# Fitting a minibinder to an OST-HTH/LOTUS domain

How does a small protein grip a surface that is part greasy and part polar? On this OST-HTH/LOTUS domain-containing protein from Acetobacterium, the site mixes glycine, alanine and leucine with amides and lysines. A binder has to cover the nonpolar patches while leaving the polar groups with partners or with water.

Target sequence: MIRNITSEKNGSSQKDIQLKKELIQSFQLIVSENADPSGWANLGLVGSQIAQKHPTFKSKNYGYAKLRSLLEALNLFDIEVRKTANSKNPEALIRNKPQLKVKNAGL

Starting binder, 77 residues: SEEIIEFGKELTELLKRAKELGNEEIKELIYYLFNIFSDYVLDDNEEYSKKLFKDSKSFSKYYKEKIEEIKKLLENQ

Modelled complex:
């Protein structure tokens, strides 16, 4: 049984996140490629890579004002904001959720 | 644009050098610049994005200046 990509207007921005599978997989690959040994990547760095690889992508086209909100809604990533002891600026970090992935990320 | 892509590439190289040198302050500055970069390029919140930069020329000038500043700081490490 298939629900259409749109649903009722209940929080329509969240219900419009119907990204192509290839784009989602690209986001996951970008996160893993930019992660440090702990598995965490800087969200802004990930965003820079998304902009470079997908120049027509905009989070607003899916009803989200910010990339972070779109990525949270996908439920495929952990996102944290940390303030380090050595920095006045908080850092947004992202990692792939610890779920099994296809051995070849391009699948 | 090609210039925006080049800023991302240059910041990535500088981040690698800051990590190799153990310079936490420059590393965190580069991550801050990435956060602004992402908000400007990907996010279409007109009020938020436009508070930082009026047009693409001011964006480019700011990033060029910051990249050069970071290069000099890392060379003096």
């Amino acid at each position: 049984m298939i629900r259409n990509i749109t649903s009722e207007k209940n929080g329509s921005s969240q219900k419009d996140i119907q990204l192509k599978k290839e784009l989602i997989q690209s986001f996951q690959l970008i996160v893993s490629e930019n992660a440090d040994p702990s598995g965490w990547a800087n969200l802004g760095l990930v965003g820079s890579q998304i902009a470079q690889k997908h120049p027509t992508f905009k989070s607003k086209n899916y009803g989200y004002a910010k990339l972070r909100s779109l990525l949270e809604a996908l439920n495929l990533f952990d996102i944290e904001v940390r303030k380090t002891a050595n920095s006045k600026n908080p850092e947004a970090l992202i990692r792939n959720k610890p779920q099994l992935k296809v051995k070849n990320a391009g699948l | 644009s090609e210039e925006i892509i080049e800023f991302g590439k240059e910041l990535t190289e500088l981040l690698k050098r800051a990590k190799e040198l153990g310079n936490e302050e420059i590393k965190e500055l580069i991550y801050y610049l990435f956060n602004i970069f992402s908000d400007y390029v990907l996010d279409d919140n007109e009020e938020y994005s436009k508070k930082l930069f009026k047009d693409s020329k001011s964006f480019s000038k700011y990033y060029k200046e910051k990249i050069e500043e970071i290069k000099k700081l890392l060379e003096n490490q």

All structures and binding effects here are computed estimates, still to be confirmed by experiment. Each step makes one or more replacements in the best binder so far, called the reference, and is compared with it.

## Where the two helices meet the target

The first step combines I5Q, in the binder's first helix, with Y31E in its second. Ile5 rests against target Gln52, and Tyr31 against target Asn42. Computationally, this binder compares very unfavorably with the reference, and no reliable bound arrangement emerges. Both replacements trade nonpolar surface for polar groups, which may weaken packing, but their effects cannot be separated.

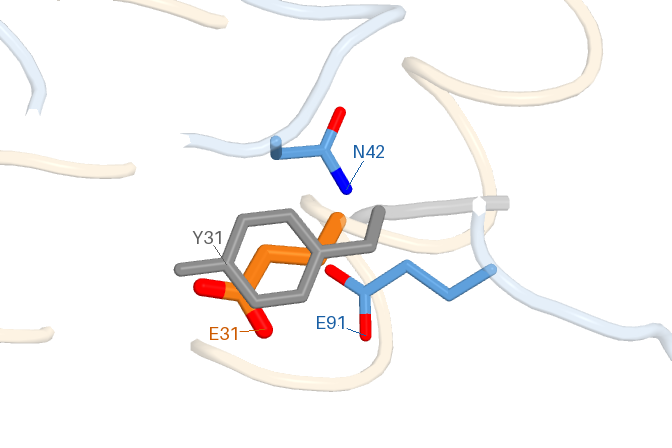
Y31E near target Asn42 and Glu91, with the old side chain gray, the new one orange and target residues blue. These views use one predicted model apiece and draw its polar contacts as dashes; the text counts only contacts that most of the models share.

T12E changes a first-helix threonine that only grazes target Leu45 and Gln49. In this variant, predicted recognition of the target is better. Glu12 lies against Leu45 and hydrogen-bonds to target Gln49 and Gln52, probably because its longer chain brings a carboxylate within reach of their amides. This binder becomes the reference.

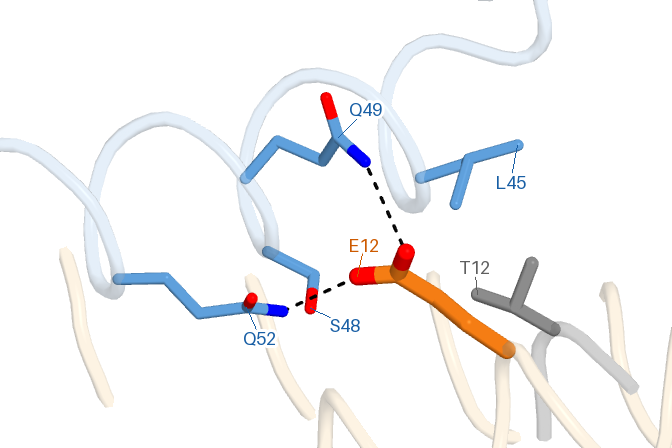
T12E beside target Leu45, Ser48, Gln49 and Gln52.

F37L removes a second-helix ring that leans on target Ser48. With this replacement, the binder is expected to bind about equally well. Leu37 scarcely reaches the serine, suggesting that the contact contributes little. A tie leaves the reference unchanged.

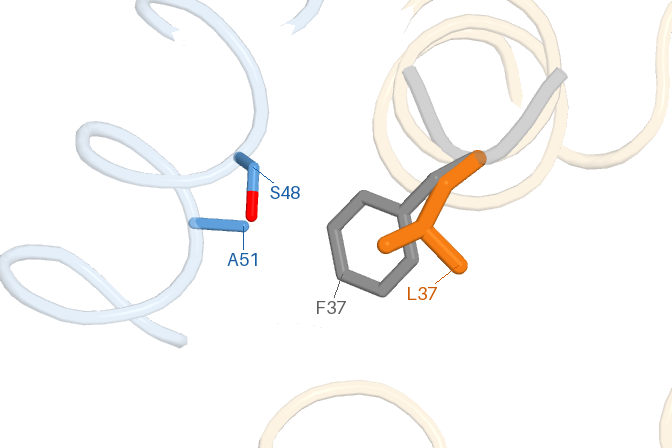
F37L with target Ser48 and Ala51.

F37T changes the same ring, alongside D43W in the loop after the second helix. Asp43 contacts target Lys66 and Leu67, and hydrogen-bonds to target Ser59 and the Leu67 backbone. Computationally, the pair binds comparably to the reference. Thr37 has no lasting contact, and Trp43 merely brushes the region around Lys66. A new hydrogen bond from binder Asn35 to target Asn42 may offset the losses.

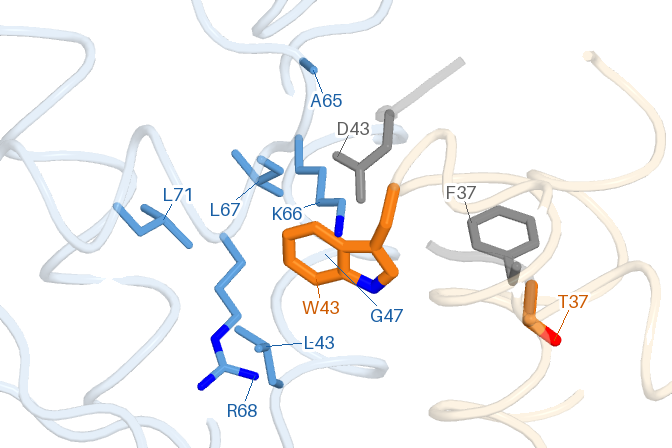
D43W and F37T, with target residues including Ala65, Lys66, Leu67 and Arg68.

Y31A and F34Y alter neighboring rings on the second helix: Tyr31 at target Asn42, and Phe34 over target Gly44, Leu45 and Ser48. Predicted recognition is poorer in this variant. Ala31 touches target Glu91 instead, while Tyr34 keeps the old partners. Losing the ring at 31 could be costly, but so could adding a hydroxyl to the packed ring at 34.

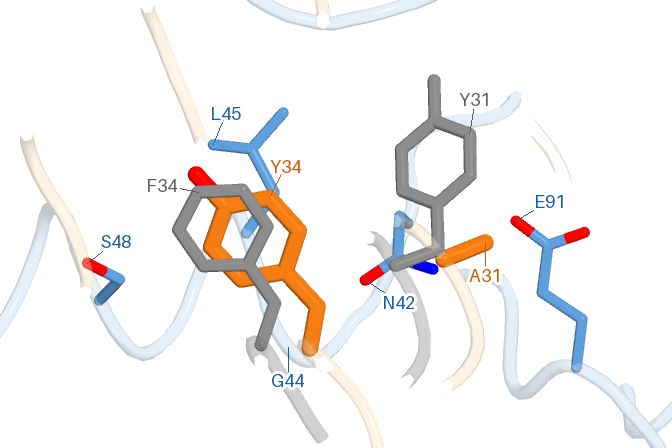
F34Y and Y31A among target Asn42, Gly44, Leu45, Ser48 and Glu91.

Y31F takes the hydroxyl off the ring at target Asn42, while L42F enlarges a binder leucine nestled against target Gly47, Ile50, Ala51 and Leu67. If both are made, the binder should bind equally well, according to the prediction. Phe31 still meets Asn42 and adds a hydrogen bond through its backbone; Phe42 retains only Gly47 and Leu67. The hydroxyl seems dispensable here, although a gain and a loss could be cancelling.

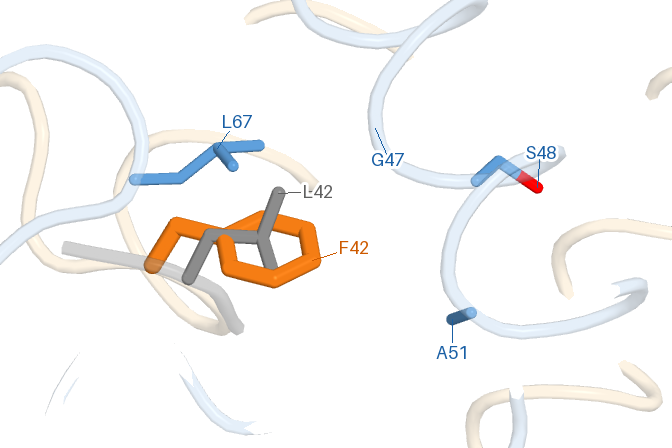
L42F near target Gly47, Ser48, Ala51 and Leu67, with the old binder laid onto the new pose.

## The loop and the margins of the interface

D43T by itself removes the carboxylate that sits by target Ser59, Lys66 and Leu67. The binder carrying it is computed to bind comparably to the reference. Thr43 hydrogen-bonds to the backbone of target Ala65 instead. Since tryptophan was also tolerated, this position apparently does not require an acid.

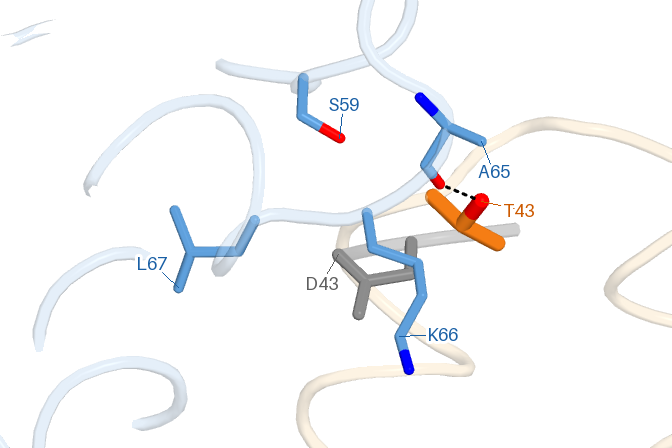
D43T with target Ser59, Ala65, Lys66 and Leu67.

K27E and D39Y change second-helix residues that have no persistent contact with the target. In this variant, modelled recognition is poorer. Neither new side chain reaches the target, while binder Leu42 loses target Ile50 and binder Asp43 loses its bond to target Ser59. The effect appears indirect, and the contacts do not reveal its cause.

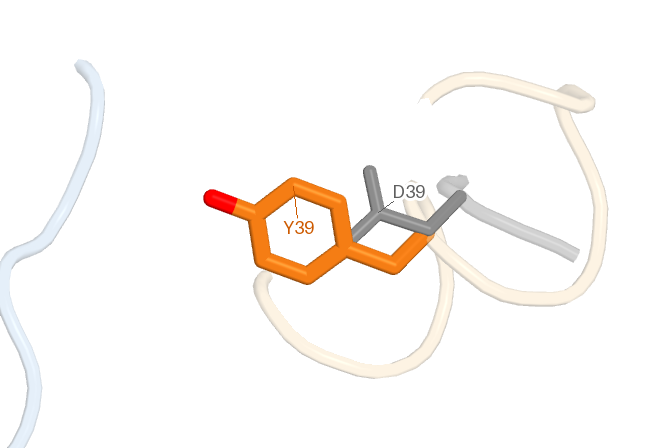
D39Y, with no target residue close enough to draw.

L15G strips the side chain from a first-helix leucine that just brushes target Leu45. Once it is made, the binder is predicted to bind much worse. Gly15 makes no stable contact, but so small a loss hardly explains the result. Glycine favors helices poorly and can leave a cavity, so the likelier damage is to the binder's own fold.

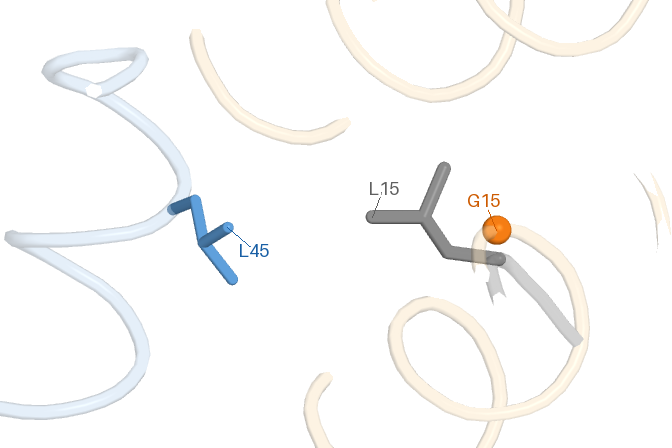
L15G beside target Leu45.

E28S and L42G shorten the glutamate lying against target Asn86 and the leucine on the target's Gly47 patch. Computationally, this binder performs much like the reference. Ser28 loses contact, and Gly42 only skims target Ala65. Binder Asn35 gains hydrogen bonds to target Asn42 and the Ala92 backbone, which may compensate.

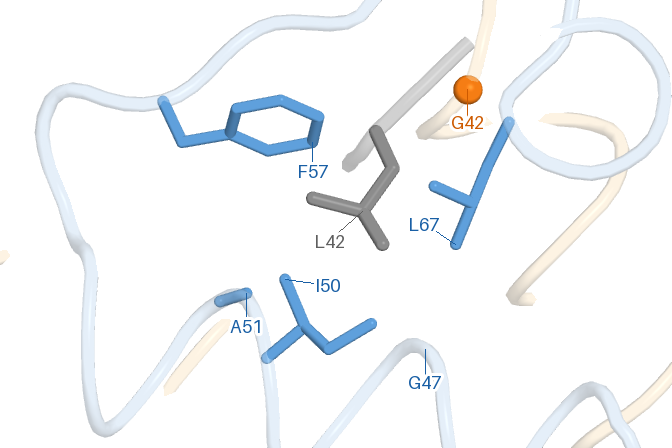
L42G facing target Gly47, Ile50, Ala51, Phe57 and Leu67.

## Around the target's Asn42 and glutamines

Y31H, made alone, replaces the tyrosine resting on target Asn42. Recognition by this variant is predicted to be poorer. His31 hydrogen-bonds to Asn42 through its backbone but no longer packs against it. The binder shifts, its Phe37 leaving target Ser48 and its Leu42 leaving target Ile50 and Ala51. A larger, less polar ring may be needed to seat the helix.

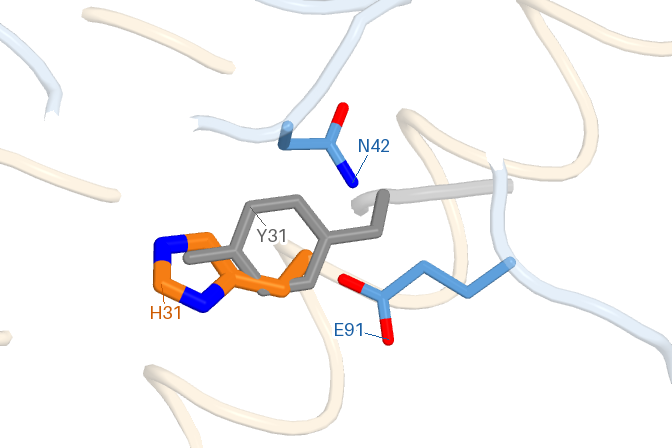
Y31H with target Asn42 and Glu91.

E12L and Y31S replace the glutamate bonded to target Gln49 and Gln52 and the tyrosine at target Asn42. With both made, the binder is expected to bind far worse. The modelling yields no dependable complex. Leucine cannot make the glutamate's hydrogen bonds and serine cannot match the ring's surface, so either or both may be responsible.

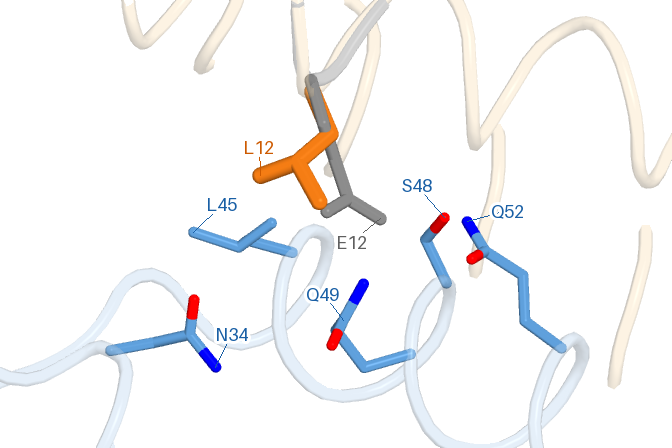
E12L near target Leu45, Ser48, Gln49 and Gln52.

## The ends of the helices and the adjoining loop

L42R puts a charge at the end of the second helix, where leucine covers target Gly47, Ile50, Ala51 and Leu67. Computed binding is comparable to that of the reference. Arg42 keeps all but Ile50, and both touches target Phe57 and hydrogen-bonds to its backbone. Its hydrocarbon stem plausibly stands in for leucine.

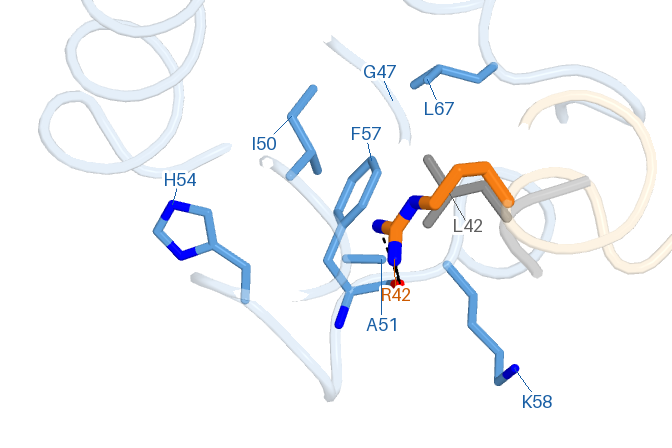
L42R among target Gly47, Ala51, Phe57, Lys58 and Leu67.

The next step repeats L42R on that patch and adds D44P, replacing a loop aspartate that forms a salt bridge with target Lys60. In this variant, predicted recognition is poorer. Pro44 has no regular partner, and Arg42 holds only target Leu67. Because L42R alone was neutral, suspicion falls on the proline, which removes a charge and restricts the loop's backbone.

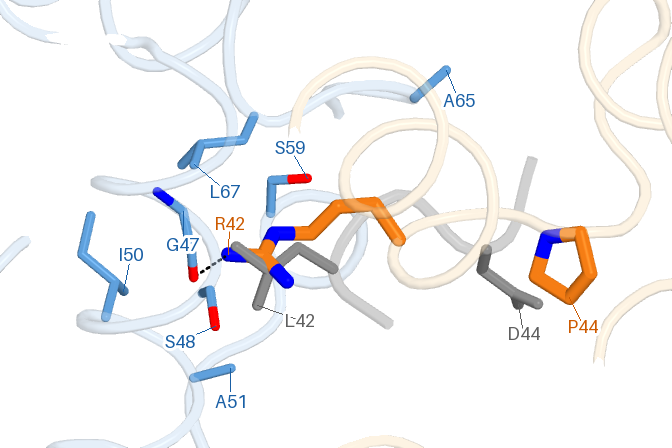
L42R and D44P, with target residues including Gly47, Ser59, Ala65 and Leu67.

I5L reshapes the side chain against target Ala51 and Gln52, and N35S shortens an asparagine that lightly touches target Asn42, Gly44 and Pro90. If these are made, the binder is predicted to bind far better. Leu5 keeps both partners and adds a hydrogen bond from its backbone to Gln52, while Ser35 just grazes Gly44. Binder Glu28 gains a bond to the target Ala85 backbone, though Glu12 loses its bond to Gln52. Leucine's preference for helices and serine's smaller size might both improve the fit; neither is tested alone. Both enter the reference.

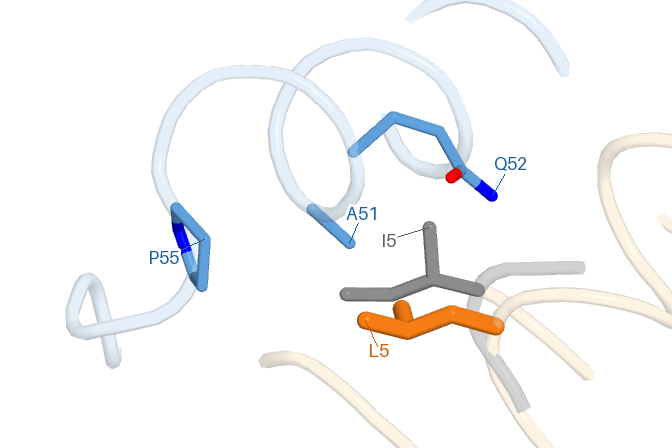
I5L next to target Ala51, Gln52 and Pro55.

D44E lengthens the loop aspartate, which in this reference hardly reaches target Lys60. Computationally, the variant binds comparably. Glu44 forms a salt bridge with Lys60 and contacts target Lys58, but exposed charge pairs compete with water and may add little. Asp44 stays.

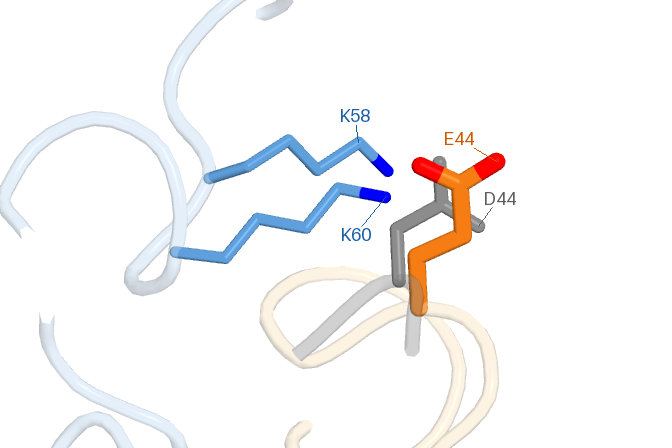
D44E with target Lys58 and Lys60.

L42F now comes alone. In this reference, Leu42 fits against target Gly47, Ile50, Ala51, Phe57 and Leu67, and shares a backbone hydrogen bond with target Ser59. Predicted recognition is much poorer. Phe42 loses Ile50, Phe57 and the Ser59 bond, and the new bonds of binder Leu5 and Glu28 disappear. The ring was tolerated earlier alongside Y31F, so the present binder may sit too snugly to accommodate it.

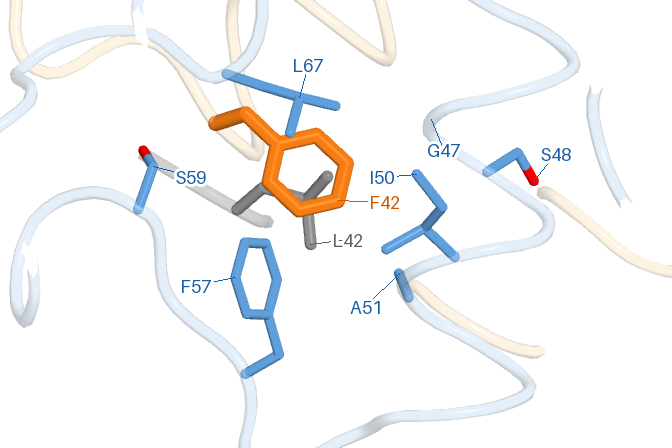
L42F among target Gly47, Ile50, Ala51, Phe57, Ser59 and Leu67.

E47S, in a binder loop, and Y63M, in its fourth helix, replace residues with no sustained target contact. With them, the binder is expected to bind better. Neither new residue engages the target; binder Asp44 gains contact with target Ala65, and Glu12 slips off target Leu45. A subtle change in the binder's shape is possible, but the contacts offer no clear explanation. Both replacements are kept.

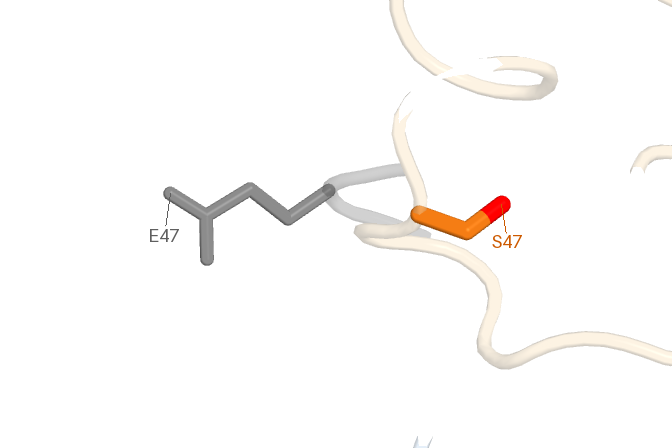
E47S, with the old binder laid onto the new pose and no target residue close enough to draw.

## What the target asks of a binder

The best design carries I5L, T12E, N35S, E47S and Y63M. It is predicted to bind far better than the starting binder, and its interface is modelled with confidence.

Final sequence: SEEILEFGKELEELLKRAKELGNEEIKELIYYLFSIFSDYVLDDNESYSKKLFKDSKSFSKYMKEKIEEIKKLLENQ

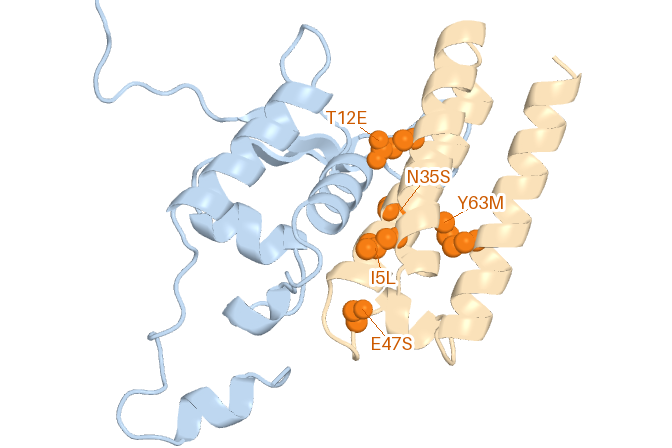
The final complex, with the target pale blue, the binder pale orange and side chains that differ from the start as orange spheres.

On the binder's first helix, the predictions favor leucine at 5, against target Ala51, and glutamate at 12, reaching target Gln49. On the second, they favor a large aromatic ring at 31 against target Asn42, phenylalanine at 34 over target Gly44, Leu45 and Ser48, and a small serine at 35, though the evidence for 5, 34 and 35 comes from paired replacements. Leucine at 42 fills the patch around target Ile50 and Phe57, a fit that appears to grow more demanding as the binder improves.

Binder Glu28 bonds to the target loop from Ala85 to Ser87 in the final model, although an earlier binder tolerated its loss. Positions 37 and 43 look permissive, and 44 accepts either acid. The predictions argue against small or more polar residues at 31, glycine at 15, proline at 44 and, in the improved binder, phenylalanine at 42.